# Mutating a minibinder against an Aquimarina protein

Our target is a metallo-beta-lactamase domain-containing protein from Aquimarina.

Target sequence: MPKFFLLFATIFSCFFSRAQENISITYTGNMGVYITDKQSSVLIDGLHTRYGDDYLFPTAKLVNEINTQLQPDVILFTHYHGDHFSVELAKEYLKKNKETHVFGANQITKHFSSNSNQIHTIATNDYNKQIKPIKKATITGFKVDHVGKRHSAVENVGFIIEISNKKILHVGDTDWLQEINLFDQLKLSEEAIDIAILPYWMLLSDNATLLIKENINTKHIIATHISPQIKKEELSKLKNTYPHVHFFTKLKQQIQL

Starting binder sequence: MIILNNGKYIIKLRKIPSDDPIIDSEIKFTLEELKERFPEGYEVALEIIKLLKDYHVFIEMDGDIADVYITDLDTGDEYQLIIEKIK

The two are predicted to dock like this:
Amino acid sequence: MPKFFLLFATIFSCFFSRAQENISITYTGNMGVYITDKQSSVLIDGLHTRYGDDYLFPTAKLVNEINTQLQPDVILFTHYHGDHFSVELAKEYLKKNKETHVFGANQITKHFSSNSNQIHTIATNDYNKQIKPIKKATITGFKVDHVGKRHSAVENVGFIIEISNKKILHVGDTDWLQEINLFDQLKLSEEAIDIAILPYWMLLSDNATLLIKENINTKHIIATHISPQIKKEELSKLKNTYPHVHFFTKLKQQIQL
Amino acid sequence: MIILNNGKYIIKLRKIPSDDPIIDSEIKFTLEELKERFPEGYEVALEIIKLLKDYHVFIEMDGDIADVYITDLDTGDEYQLIIEKIK
Repeated sequence: MPKFFLLFATIFSCFFSRAQENISITYTGNMGVYITDKQSSVLIDGLHTRYGDDYLFPTAKLVNEINTQLQPDVILFTHYHGDHFSVELAKEYLKKNKETHVFGANQITKHFSSNSNQIHTIATNDYNKQIKPIKKATITGFKVDHVGKRHSAVENVGFIIEISNKKILHVGDTDWLQEINLFDQLKLSEEAIDIAILPYWMLLSDNATLLIKENINTKHIIATHISPQIKKEELSKLKNTYPHVHFFTKLKQQIQL
Repeated sequence: MIILNNGKYIIKLRKIPSDDPIIDSEIKFTLEELKERFPEGYEVALEIIKLLKDYHVFIEMDGDIADVYITDLDTGDEYQLIIEKIK
């Protein structure tokens, strides 16, 4: 009786191991990340090419790995700038991976077949969230204003990816704006975000810590959009100011949860 | 980058704009205002625009310098024209 009970308890404990909630986030360049829990996989802003010298981009080898090995179930694009999106690479991926779902604003999705139930256009005429379950993941898309006065016509979309009971936020090329409190409309602090993927310039505000707490309220921050030309002193200063932020600067850098 | 110099104007065209602003102005200008102050630059801007189905233009001007951004709304491609008068 005691030996049999002990064996049963040992087997039962193994079934509740924390190792079953293993999410990885892999850096693919600029704001590109590959997210998987081994059951569902999502790539955000991961299919783009060289765009001048200030933006890290996936190598041809990494693009081939995306197409043939990683094979994300869902590809998301925040906006159509060349440091986030390549129509050519996205079409090539979809040609090889015909079951993949695509999300983005109309500036993204207009390049793909309008008759496909796999193409999901995120509306940008308001800040309402649009929610779609895909396999074991849930994709939430919403308008997030693009930084810069000259970019008023850019349809920048943020995403919340729910996978293995974790919520991962990606905001594209936004910033702490201005006269309109964008984040009051989005209410992201109410979403229970586990990881926020932010462009590095959102950390440059003097009150960035308070702004993140009040408007996003996340457990972890990944800083992205870091130029490969960044001065080492500048990066070191930023890392010293934010010792708990994960700085993505090298292809295939990875975080596991 | 393409540089045109006709002795009256220097016109620089680049496809991927710099993130650093050349002019930090609160005033946005129109294509007609560009034509009035920088007619040769306006003509170059029109030639780019003619190639585009849908476009967005953002114009800043200060003294003898104009900084013109043209975005192809179909592709997301950006063009920057920097126009400087030569005395």

Every structure and outcome we discuss is a computed prediction, not a measurement.

## Round 1

Problem: Would E to G at position 26 strengthen how the binder grips the target?

Solution: No, the predicted grip weakens. The binder's loop residue E26 only brushes target K149, and glycine has no lasting contact. The binder shifts: its P17 and S18 replace I16 against target Y51, while its D74 loses a backbone hydrogen bond to target K110. The starting design remains our template, the best design so far.

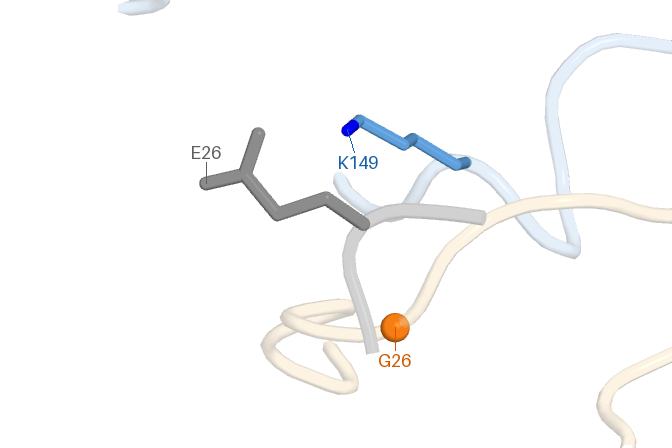
E to G at position 26 beside target K149, with the old side chain gray, the new one orange and target residues blue. Only one of the repeated predictions is pictured each time, with dashes for its possible hydrogen bonds; some don't hold up in repeat predictions, and the text doesn't count them.

## Round 2

Problem: Do N to D at position 5, D to S at position 19 and E to G at position 26 cost us anything in binding?

Solution: No, predicted binding improves, and all three enter the template. Binder loop position 19 trades a hydrogen bond to target Y55 for a hydrogen bond and packing with target D54, which plausibly prefers a neutral hydroxyl to another acid. Binder G26 now makes a backbone hydrogen bond to target K149, while strand position 5 still has no regular contact. The same glycine fares worse alone, so context seems to matter.

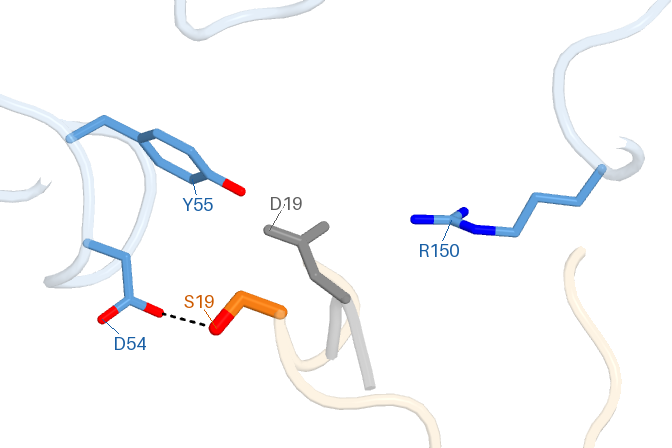
D to S at position 19, with target D54, Y55 and R150.

## Round 3

Problem: Is D to A at position 24 likely to make the binder stickier?

Solution: No, predicted binding is about the same, and the template stays. Neither side chain at this loop position holds a contact with the target. Binder E78 gains packing against target R150, without evident benefit.

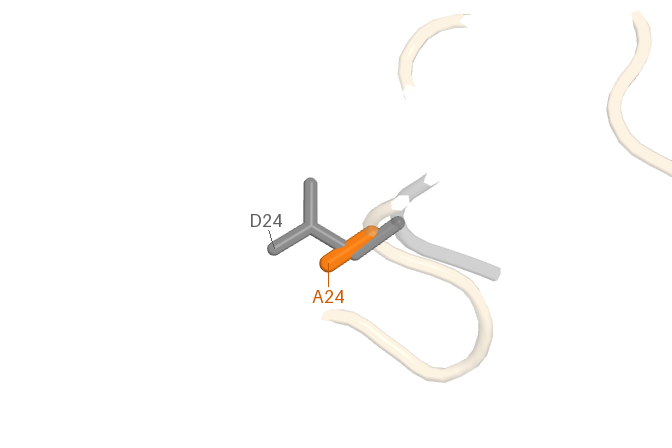
D to A at position 24, with no target residue near enough to draw.

## Round 4

Problem: Is the variant with G to L at position 26 predicted to bind more strongly?

Solution: No, it is predicted to bind far more weakly, so glycine stays. Binder G26 has a backbone hydrogen bond to target K149, but with leucine the binder cannot be placed reliably. Perhaps this loop lacks room for a branched hydrophobic group, or adopts a shape that glycine reaches more easily.

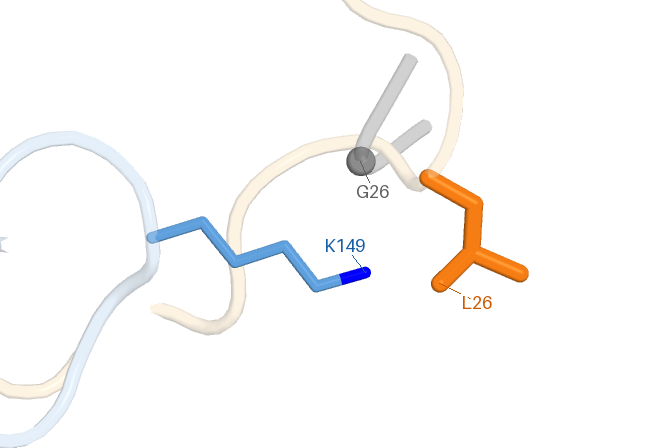
G to L at position 26, with target K149.

## Round 5

Problem: If S to H at position 19, F to E at position 58 and D to W at position 74 were adopted, would they be worth keeping?

Solution: No, predicted binding declines sharply, and no convincing complex forms. In the template, binder S19 hydrogen-bonds to target D54, binder F58 rests against target K149 and R150, and binder D74 forms a salt bridge with target K110. Losing both an aromatic surface and a charge pair could explain the decline, but we cannot divide the blame.

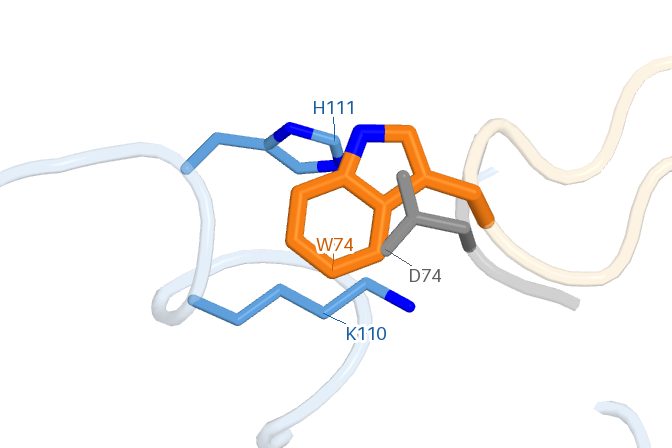
D to W at position 74, with target K110 and H111.

## Round 6

Problem: Would H to I at position 56, Y to W at position 69 and T to L at position 75 strengthen the grip?

Solution: No, the modelled grip is much weaker, and we keep the template. There, binder strand residues H56 and Y69 lie against target A153 and R150 respectively, and binder loop residue T75 grazes target Y80. The replacements are more hydrophobic and may suit this largely polar surface poorly, though the variant's placement is too uncertain to tell.

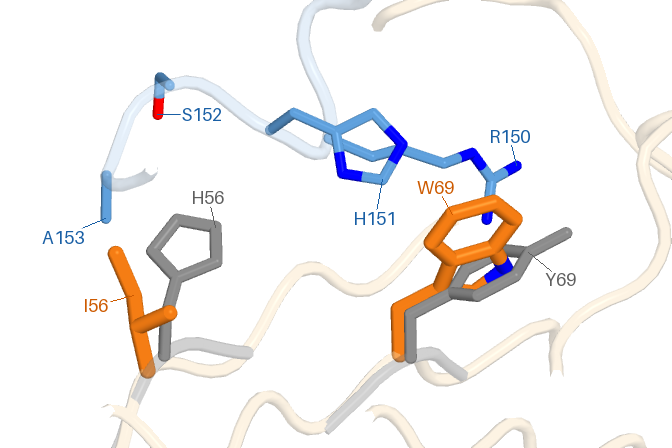
H to I at position 56 and Y to W at position 69, with target R150, H151, S152 and A153.

## Round 7

Problem: Do Y to E at position 9, F to K at position 29 and F to Y at position 58 cost us any binding?

Solution: Yes, much predicted binding is lost, and the template stands. The variant has no dependable docking position. Of the original binder residues, only F58 steadily touches the target, at K149 and R150. Swapping the other two aromatics for charged residues might disturb the binder's own fold.

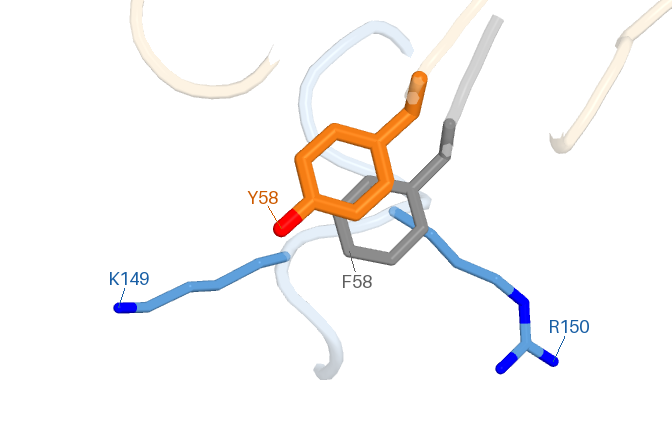
F to Y at position 58, with target K149 and R150.

## Round 8

Problem: Are I to E at position 2, F to Y at position 58 and G to S at position 76 likely to make the binder stickier?

Solution: Yes, it is predicted to be stickier and becomes the template. Where binder strand residue G76 skims target Y80 and H81, serine packs against both and hydrogen-bonds to the backbone of that Y80. Binder Y58 preserves the packing on target K149 and R150, suggesting that tyrosine alone does not explain round 7. Binder position 2 remains outside the interface.

The binder also shifts, bringing its P17 onto target Y51 and its E78 against target R150, while its S19 and D74 give up hydrogen bonds to target D54 and K110. Serine's hydroxyl is an attractive explanation for the gain, but its effect is not isolated.

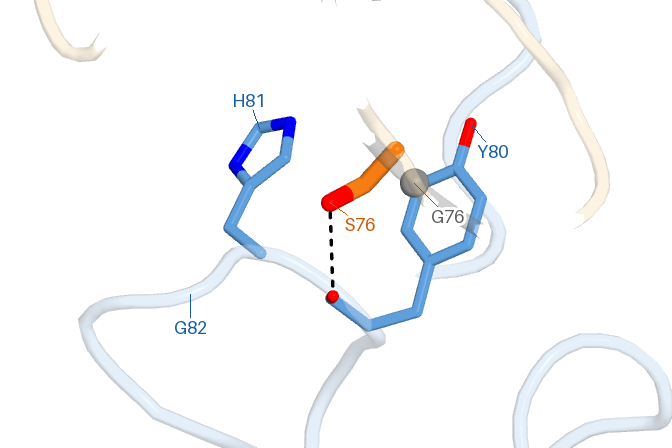
G to S at position 76, with target Y80, H81 and G82.

## Round 9

Problem: Is the variant with Y to F at position 58, Y to D at position 69 and S to G at position 76 predicted to bind more strongly?

Solution: No, its predicted binding is far weaker, and we discard it. Binder D69 gains a salt bridge with target R150, but binder E78 loses its own and hydrogen-bonds to target H81 and H151 instead. The two acids may compete for one arginine. Glycine also forfeits the hydrogen bond to target Y80.

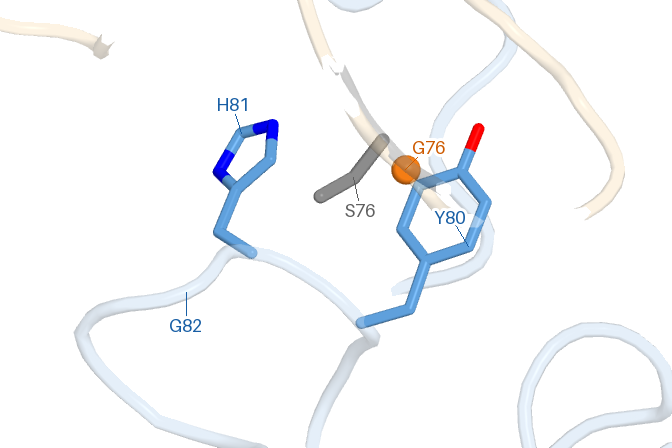
S to G at position 76, with target Y80, H81 and G82.

## Round 10

Problem: If P to Y at position 17 were adopted, would it be worth keeping?

Solution: No, computed binding falls steeply. Tyrosine in this binder loop retains the packing against target Y51, reaches target Y55 and adds a backbone-to-backbone hydrogen bond with target G52, though binder E78 loses its packing on target R150. These contacts do not explain so large a fall. Proline's rigidity may help shape the loop.

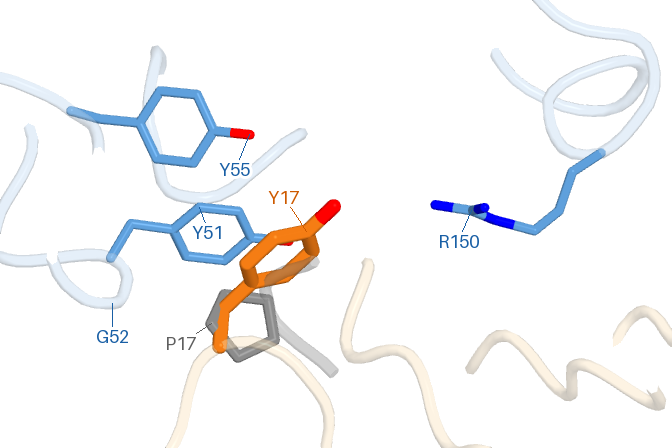
P to Y at position 17, with target Y51, G52, Y55 and R150.

## Round 11

Problem: Would H to F at position 56, S to G at position 76 and D to E at position 77 tighten the grip?

Solution: No, the predicted grip weakens greatly, leaving the template unchanged. Binder F56 touches target R150 as well as A153, and neither acid at binder position 77 has a stable contact. Glycine again loses the hydrogen bond to target Y80. The echo of round 9 points toward serine's importance, although other mutations accompany its removal both times.

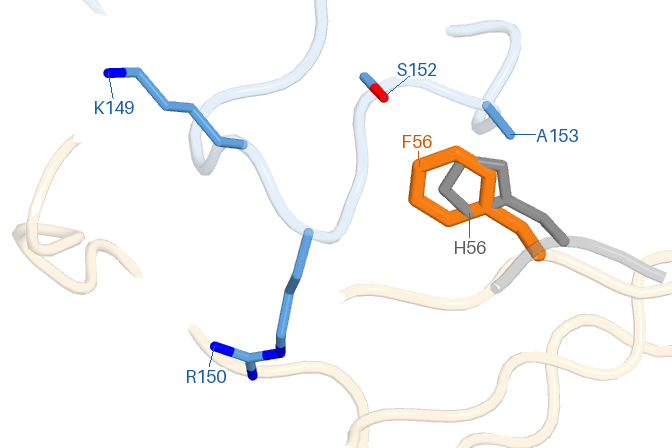
H to F at position 56, with target K149, R150, S152 and A153.

## Round 12

Problem: Do S to A at position 19, L to R at position 73 and E to Y at position 78 cost us anything?

Solution: Yes, the predicted loss is large, and none is kept. In the template, binder S19 grazes target R150, binder L73 sits against target A153, and binder E78 forms a salt bridge with target R150. Removing an acid and adding arginine probably suits this positively charged patch badly, but the variant gives no trustworthy complex to inspect.

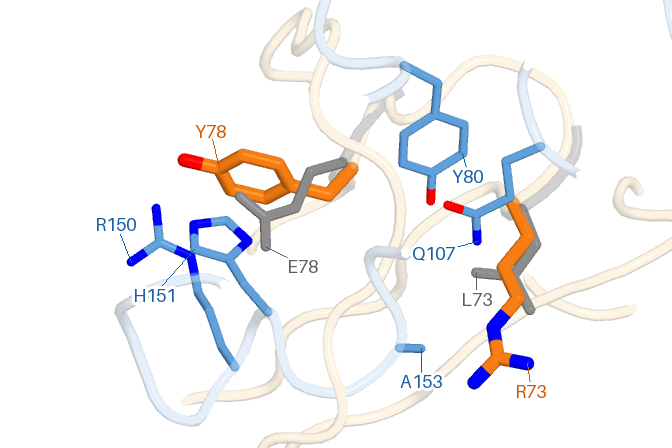
E to Y at position 78 and L to R at position 73, overlaid on the template's pose, with target Y80, Q107, R150, H151 and A153.

## Round 13

Problem: Are I to A at position 16, P to G at position 17 and Y to G at position 69 likely to make the binder stickier?

Solution: No, it is expected to be far less sticky, so the template holds. Binder I16 lightly touches target Y51, binder P17 packs against that same ring, and binder Y69 meets target R150. Trimming all three leaves the binder's placement unresolved, possibly through lost packing surface and a looser backbone.

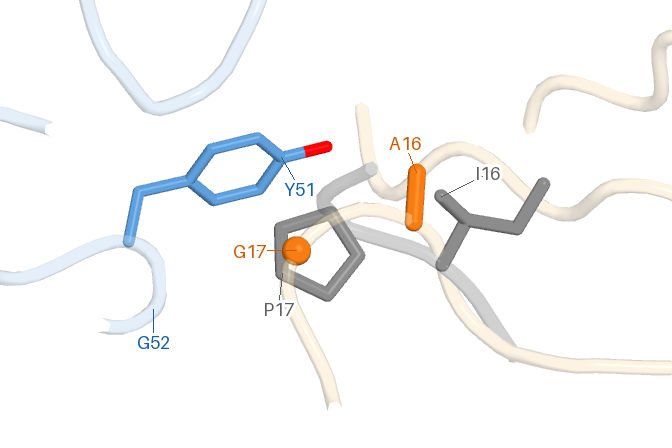
P to G at position 17 and I to A at position 16, with target Y51 and G52.

## Round 14

Problem: Is the variant with D to S at position 72 predicted to bind more strongly?

Solution: Yes, predicted binding is stronger, and we adopt it. Binder strand residue D72 scarcely reaches target Y80, whereas serine makes a backbone hydrogen bond to it. As the only mutation, it earns the credit. A smaller, uncharged side chain may let the strand settle closer.

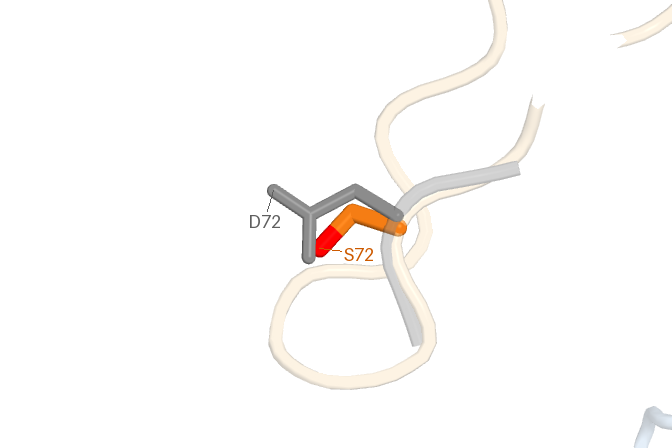
D to S at position 72, with no target residue near enough to draw.

## What does this target want?

The best design comes from round 14 and is predicted to bind far better than the start, with a confidently modelled interface. Its new residues are E2, D5, S19, G26, Y58, S72 and S76.

Final sequence: MEILDNGKYIIKLRKIPSSDPIIDSGIKFTLEELKERFPEGYEVALEIIKLLKDYHVYIEMDGDIADVYITSLDTSDEYQLIIEKIK

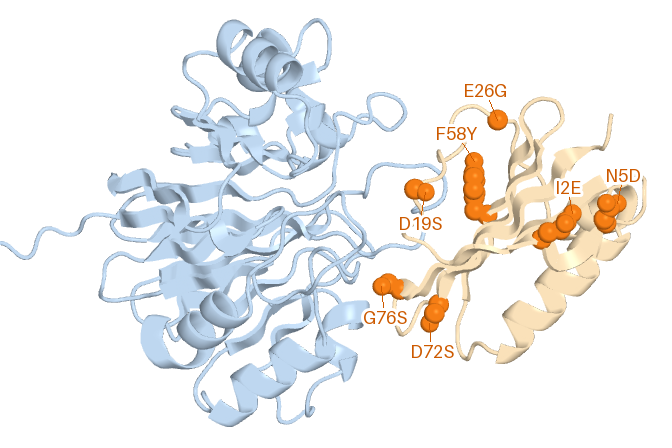
The final complex, with the target pale blue, the binder pale orange and side chains that differ from the start as orange spheres.

The predictions favor surrounding target R150 with packing surfaces and an acid: binder I22, the aromatic Y58 and Y69, and E78 for the salt bridge. Nearby, the polar ring of binder H56 meets target S152 and A153. Another binder acid, D74, pairs with target K110, supported by backbone hydrogen bonds from binder positions 73 and 74.

Near target Y80, they favor small, neutral, polar residues at binder positions 72 and 76, with the cleaner evidence at 72. In the binder's loops, they prefer proline to tyrosine at 17, against target Y51, and glycine to leucine at 26.

Combined mutations argue more tentatively against removing the binder's interface acids, adding positive charge at 73, or stripping its aromatics, even those outside the interface. Extra contacts alone do not ensure better predicted binding.